# Designing a minibinder against a rubrerythrin domain

The target is the rubrerythrin diiron-binding domain-containing protein from a Clostridiales bacterium.

Target sequence: MVDKTKLTSAQAVYVAARMEQRAVNLYERAQMVFALGEMKPVIEGLLHEERAHLDTFQRLQKMEGQVAPDDAQILDAEAENVPFTGGLMGAVREGAFDSILSLLIYAADEEERAMAFYRAQAQTAQGDTRETFLLIARQEQRHLERLQQQISQLQEDMNA

Starting binder: MSEQTRKDSEAFLKLLSRIMKVFPEAKEYYQRIRDIVEKNPEVLNDEEFLDYLEEIFDELLRR

Computed backbone of the complex, before any changes:
Amino acid sequence: MVDKTKLTSAQAVYVAARMEQRAVNLYERAQMVFALGEMKPVIEGLLHEERAHLDTFQRLQKMEGQVAPDDAQILDAEAENVPFTGGLMGAVREGAFDSILSLLIYAADEEERAMAFYRAQAQTAQGDTRETFLLIARQEQRHLERLQQQISQLQEDMNA
Amino acid sequence: MSEQTRKDSEAFLKLLSRIMKVFPEAKEYYQRIRDIVEKNPEVLNDEEFLDYLEEIFDELLRR
């Protein structure tokens, strides 16, 4: 059974992998929409890093063991706090693809939620799982800072 | 038809046209999907239709 305030290591890694899969999906669709724009290298860099995070958590899943199917259904709802519920239409409804600025704002919110989750799980995790959550949380913080700088620059250019 | 469904369909069709500008080989898919959504915007709430869209987009990205 799932206690959202005290996930087991296997449960936390399951949610982390689902969240990273959603981040990969976001940047894959963004890559299509903004393929001809100046921000293409930024999107590609973020996609590359989120794929690495997904691979890392999938490897941890093999070490931590499987989550029971009934628990996985509950945990999928937990992972849906990241905005890509059901994929494409979630992001469309939120306006993520309306402009590159909208995408960056949407992505920054997602990175902040992921960072907060990984930090929280690191507080109760041990060993390699704890160190992985701490490492990836630091990488998400750097992603967020980069996105915030890009957002500020774009807003400055619009006001010029 | 609800106000949200109309907003969803307008936002989706805008996205689709932007993808078409990048992937002109998708013109046949674009016309088919646009026709379906314009006739029945509520398909955007249908998970089977959304899965179909994701498969098309994944295929375009690979080609």

All structures and binding outcomes described here come from a computational model and are not measurements.

## The first helix and the target's 31–36 segment

What happens when the binder's first helix takes L15→F/R18→K?

Result: The mutant is far superior by the score and becomes the parent sequence. L15 rested on target L88 and F97, and the larger F15 also reaches R29, V33 and V92. K18 keeps the arginine's hydrogen bond to the backbone of target D98, drops the one to F97, and lies against V33, F97 and D98. Binder K14 gains a salt bridge to D98, while N45 loses its hydrogen bond to target R93. The ring plausibly fills a hydrophobic patch better, though the two mutations share the credit.

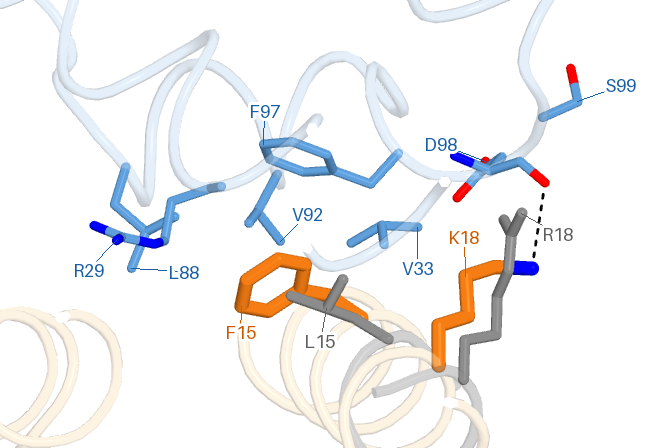
L15→F/R18→K beside target R29, V33, L88, V92, F97 and D98, with old side chains in gray, new ones in orange and target residues in blue. Throughout, dashed lines are the polar contacts of just the one model drawn; the text goes by what most predictions agree on, which may be fewer bonds.

How does the binder fare with V22→N/L61→A, in helices 1 and 4?

Result: The pair is predicted to be beneficial and is carried forward. V22 only grazed the target, whereas N22 hydrogen bonds to the backbone of target M32 and V33. An amide suits exposed backbone because it can both donate and accept hydrogen bonds. A61 gives up most of the leucine's contact with target E28 and M32. Elsewhere, the bonds from binder K18 to F97 and N45 to R93 return, and binder E47 pairs with target R22.

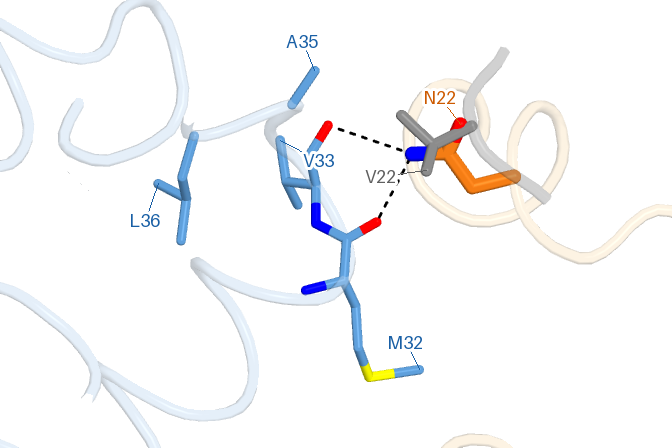
V22→N near target M32, V33, A35 and L36.

Can an acid and an amide trade places, as in N22→D/D51→N?

Result: This mutant scores below the parent sequence. D22 loses the backbone hydrogen bonds and leans on target L36 instead, and the E47 salt bridge disappears. Binder position 51 has no lasting contact in either form, so position 22 is the likelier cause: a carboxylate cannot donate hydrogen bonds to backbone carbonyls.

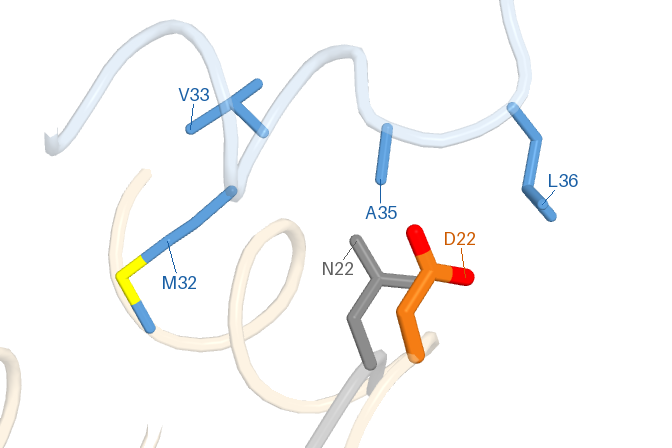
N22→D near target M32, V33, A35 and L36.

## The contacts around target R29, L88 and R93

What follows from Q4→N/A11→H in the first helix, together with D58→E in the fourth?

Result: The combination is strongly disfavored by the calculation. D58 formed a salt bridge with target R29, despite sitting near the like-charged E28, and the longer E58 only brushes R29. N4 loses a marginal contact with target R93, and H11 merely skims V92 and R93. Binder K14 and E47 lose their salt bridges too, so weaker charge pairing may explain the drop.

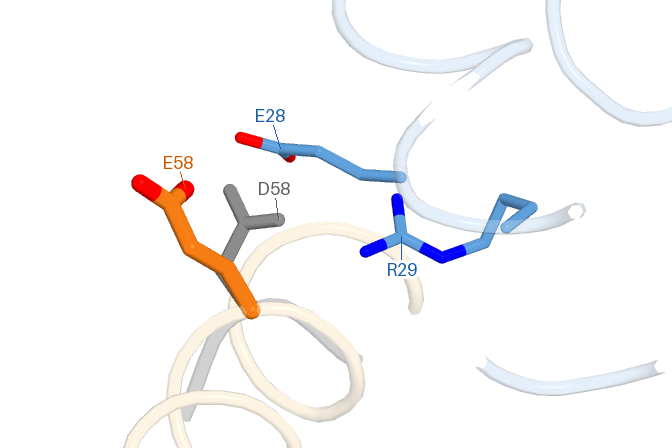
D58→E beside target E28 and R29.

How does the interface respond to the all-hydrophobic set F15→W/F23→I/L44→I?

Result: The mutant is far less likely to bind, by the model, which cannot place it reliably on the target. In the parent sequence, F15 sits among target V33, L88, V92 and F97, F23 covers M32, and L44 meets M89. Tryptophan may be too bulky, or the branched isoleucines may fit poorly, but there are no dependable new contacts to decide between these ideas.

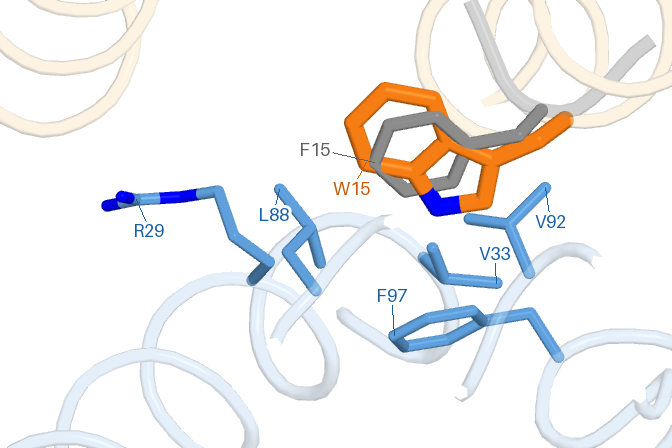
F15→W with target R29, V33, L88, V92 and F97.

What does shortening one acid in helix 4, E54→D, do?

Result: It is inferior by the score. D54 keeps the salt bridge to target R29 but loses the glutamate's contact with N25, while binder F57 picks up target L88. In this setting the lost reach may cost more than the new contact returns.

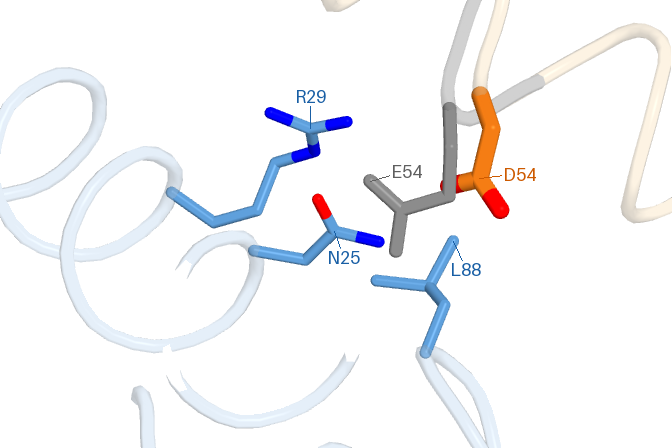
E54→D with target N25, R29 and L88.

What about F12→M/I19→M in helix 1, with N45→D in helix 3?

Result: The mutant is predicted to be deleterious. The methionines preserve the hydrophobic contacts: M12 adds target L88 to M89, and M19 still meets M32 and V33. D45, however, loses the hydrogen bond to target R93, even though its charge looks complementary. The contacts from binder E47 to target R22 and from E54 to N25 also go. These losses, or the flexibility of methionine, could be responsible.

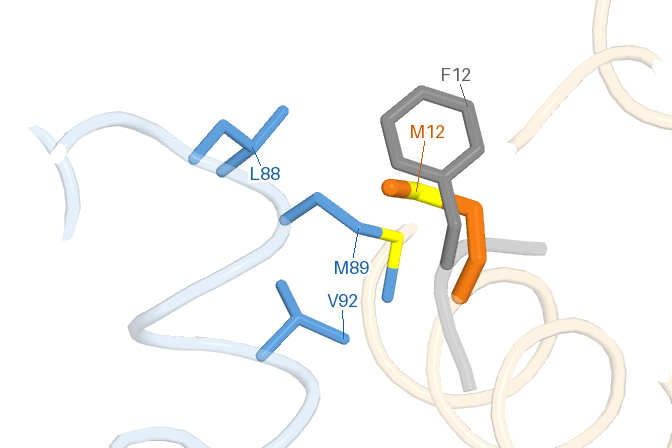
F12→M beside target L88, M89 and V92.

What do aromatic rings do near the binder's two ends, in D8→Y/L60→W?

Result: This mutant scores far below the parent sequence. D8 lay against target M89 and R93 and formed a salt bridge with the arginine. Y8 retains only uncharged contact with R93, and W60 reaches just M32, as leucine did. The rings find no new partners, and the broken ion pair is a plausible cost, alongside renewed losses at target R22 and N25.

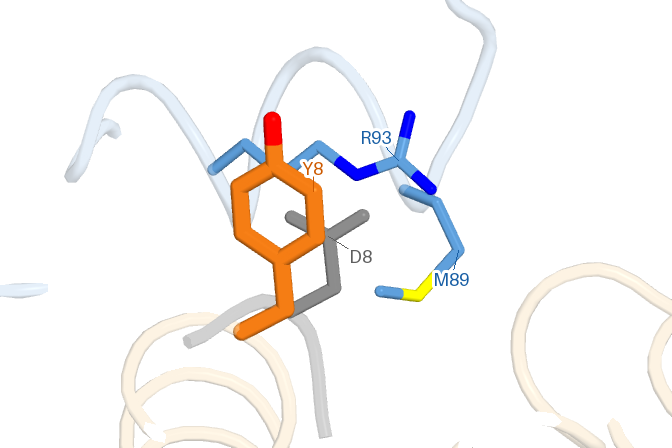
D8→Y beside target M89 and R93.

## The loop over target M32 and its surroundings

What comes of S9→A/F23→M/Y30→L, spanning the first two helices and the loop between them?

Result: The set is favored by the calculation and becomes the parent sequence. M23 rests on target M32 as F23 did, and positions 9 and 30 have no steady contact before or after. Binder N22 shifts a backbone hydrogen bond from target V33 to Q31, while those from K18 to F97 and N45 to R93 lapse. The contacts do not clearly explain the gain. Alanine and leucine both suit helices, so the binder's own fold may benefit.

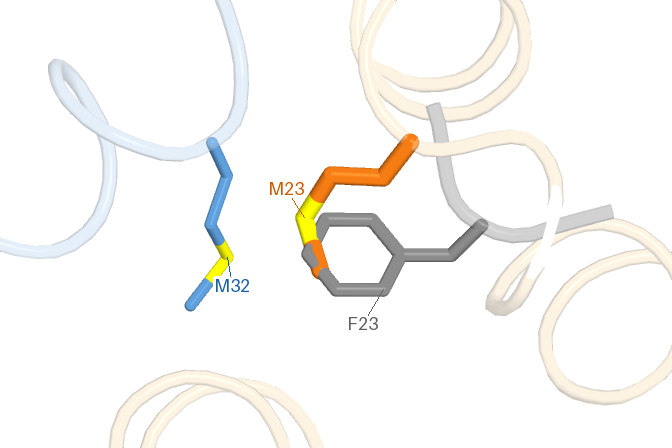
F23→M next to target M32.

How does F15→L/E54→Q, a return to leucine plus a neutralized acid, compare?

Result: It is far inferior by the score. L15 keeps target V33 and F97 but lets go of L88 and V92. E54 had a salt bridge to target R29 and, in this parent sequence, a hydrogen bond to the L88 backbone; Q54 trades both for contact with M89. Binder D58 pairs with R29 instead, but M23 leaves M32 and L53 leaves L88. Both hydrophobic coverage and charge pairing probably suffer.

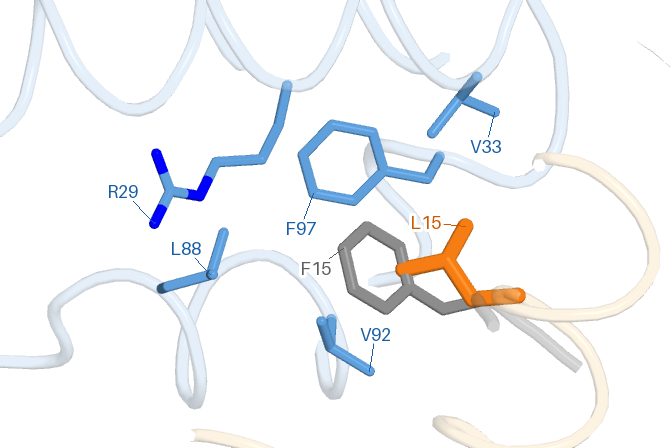
F15→L with target R29, V33, L88, V92 and F97.

What if an acid is added to the loop and removed from helix 4, with M23→E/D58→Q?

Result: The mutant is less likely to bind, by the model. Q58 removes the like-charge encounter with target E28 but makes no stable contact of its own. E23 still lies on target M32, now bringing a charge to a nonpolar partner. Neighboring binder N22 loses its backbone bonds to Q31 and F34 while regaining V33, which suggests a disturbed fit along this segment.

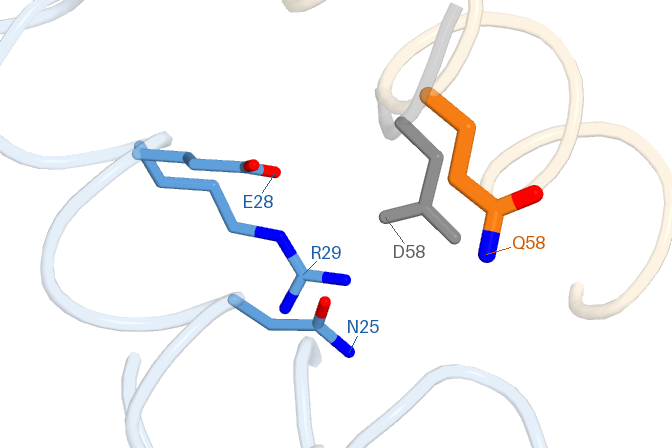
D58→Q near target N25, E28 and R29.

How does the model treat N22→E in helix 1 with L50→F/A61→G in helix 4?

Result: The three together are disfavored. N22 bonded to the backbone of target Q31, M32 and F34, whereas E22 slides along to bond with A35. F50 touches target M89 just as leucine did, and G61 loses the alanine's contact with E28. Binder L53 and F57 both leave L88. The missing amide is one likely cost, and glycine may also loosen the helix.

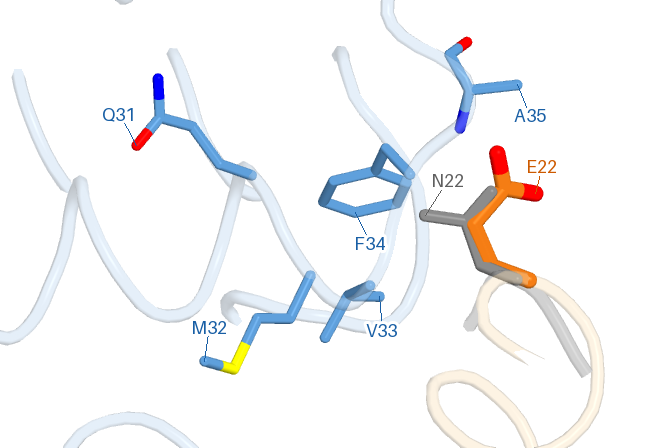
N22→E along target Q31, M32, V33, F34 and A35.

What is the effect of restoring an arginine and placing histidine in the loop, K18→R/M23→H?

Result: The pair is predicted to be strongly deleterious. R18 adds a hydrogen bond to the backbone of target F97 but no longer nestles against that residue. H23 stays on target M32 and bonds to its backbone. Meanwhile, binder N22 loses its bonds to Q31 and F34 and gains one to V33. The new bonds may come at the expense of a better arrangement, though the contacts hardly account for so large a drop.

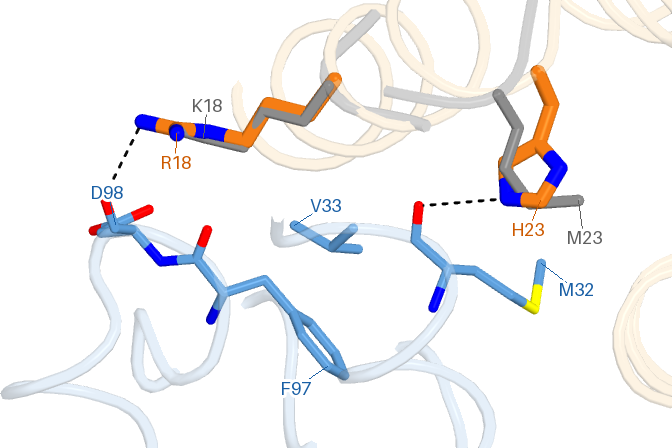
K18→R/M23→H with target M32, V33, F97 and D98.

## The fourth helix and the hydrophobic center

What does E54→D do in the present parent sequence?

Result: This time it scores above the parent sequence, and it is kept. D54 holds the salt bridge to target R29 and gives up the hydrogen bond to the L88 backbone. Earlier, this mutation cost a contact with N25, which the glutamate here no longer makes. That may remove the penalty, but it does not explain the gain. The same mutation can change sign after mutations elsewhere in the binder.

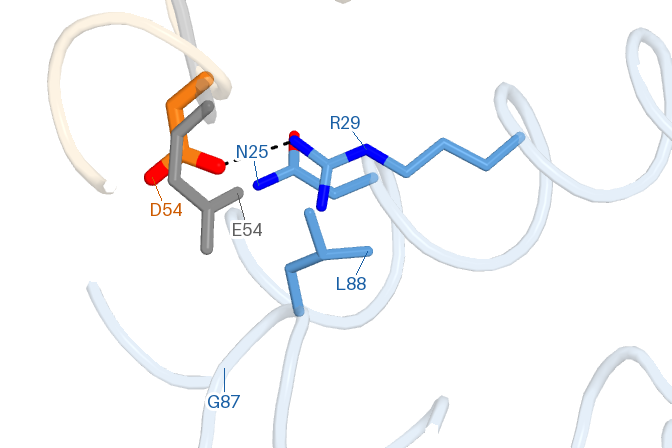
E54→D with target N25, R29, G87 and L88.

Where does F12→E/I19→M/A61→S, in helices 1 and 4, leave the binder?

Result: The mutant is heavily disfavored by the calculation, and no trustworthy complex emerges. F12 had covered target M89, I19 had met M32 and V33, and A61 had touched E28. Since an earlier mutant with M19 still docked, a charge facing hydrophobic M89 is the leading suspect, although it is not tested alone.

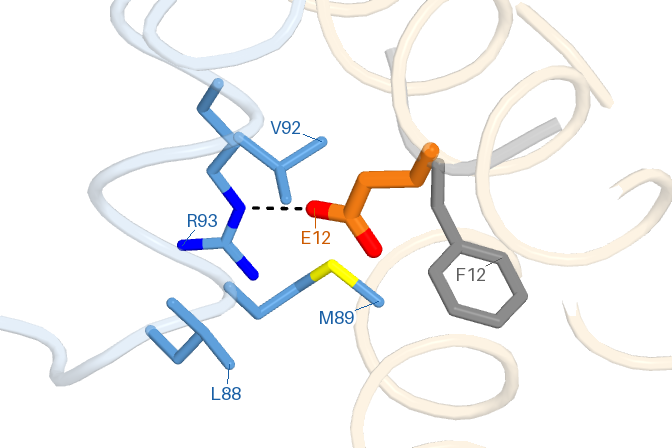
F12→E near target L88, M89, V92 and R93.

How does F15→I, a branched aliphatic side chain in place of the ring, do by itself?

Result: It is inferior by the score. I15 retains target V92 and F97 but loses V33 and L88. Binder L53 also parts from L88, and N22 loses a backbone bond to A35. This isolated change supports the inference that phenylalanine spans the patch better than the smaller leucine or isoleucine.

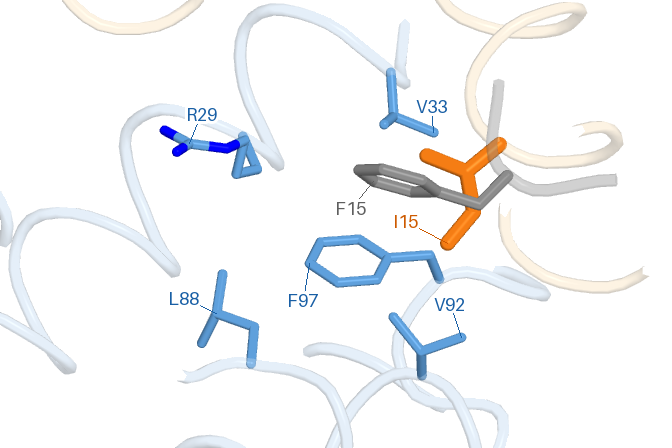
F15→I with target R29, V33, L88, V92 and F97.

## The end of the first helix

What happens with larger side chains at three positions, K18→Y/N22→Y/A61→I?

Result: The mutant is much less likely to bind, by the model, and its position on the target is uncertain. It replaces K18, which lay along target V33, F97 and D98, and N22, which bonded to the backbone of Q31, M32, F34 and A35. A61, next to target E28, grows as well. Crowding and lost hydrogen bonds are reasonable guesses, but the new contacts cannot be read.

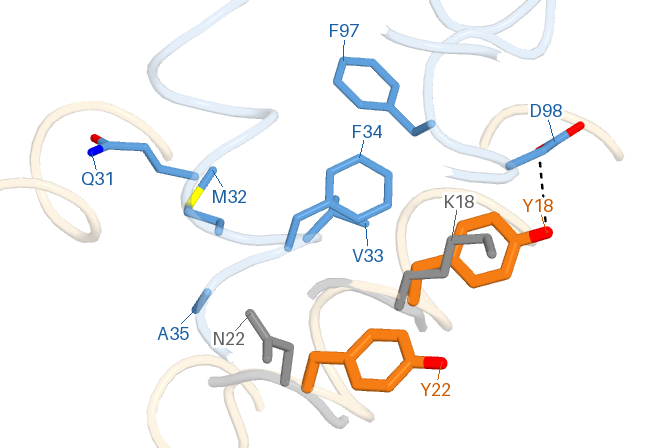
N22→Y/K18→Y with target Q31 through A35, F97 and D98.

And what of N22→E paired with L53→I in helix 4?

Result: This mutant scores far below the parent sequence. E22 touches target V33 and L36 and bonds to the L36 backbone, abandoning the asparagine's network. I53 makes only glancing contact with target L88, where leucine sat firmly. Either mutation could contribute, but every mutant with an acid at binder position 22 has fared worse than its parent sequence.

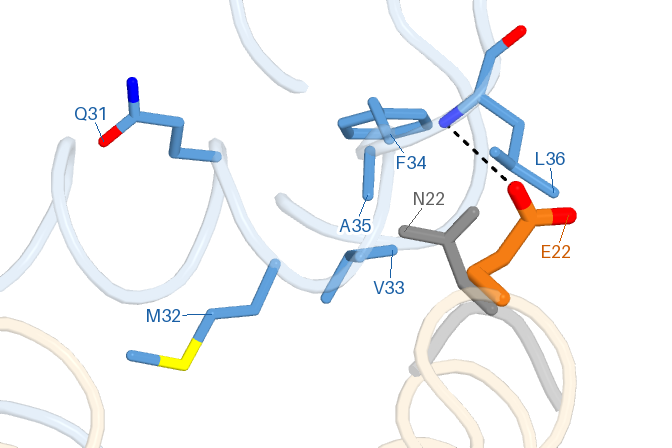
N22→E along target Q31 through L36.

## What the target asks of a binder

The best design carries S9→A/L15→F/R18→K/V22→N/F23→M/Y30→L/E54→D/L61→A. It is far superior to the starting binder by the score, and its interface is predicted with confidence.

Final binder: MSEQTRKDAEAFLKFLSKIMKNMPEAKEYLQRIRDIVEKNPEVLNDEEFLDYLDEIFDELARR

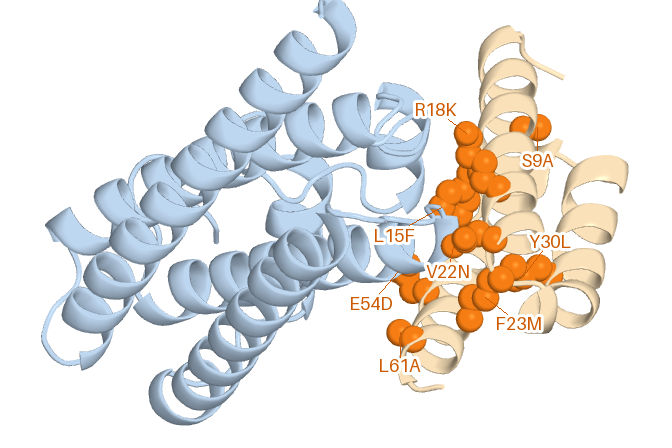
The final complex, with the target in pale blue, the binder in pale orange and side chains that differ from the start as orange spheres.

The predictions favor a hydrophobic center built on binder F15, which spans target V33, L88, V92 and F97. Nonpolar side chains surround it: F12 and L44 on target M89, L53 and F57 on L88, and I19, M23 and L60 on M32.

At the edges, they favor an asparagine at binder position 22 for the target's backbone from Q31 to A35, and lysines at 14 and 18 toward target D98. Acids at binder positions 8 and 54 answer target R93 and R29, with the preferred length at 54 depending on the rest of the sequence.

The calculations argue against shrinking F15, placing an acid at binder position 12, 22 or 23, neutralizing position 8 or 54, and adding bulk at 15, 18 or 22. Most of these warnings come from combined mutations, so the single-mutation evidence for F15 is the firmest.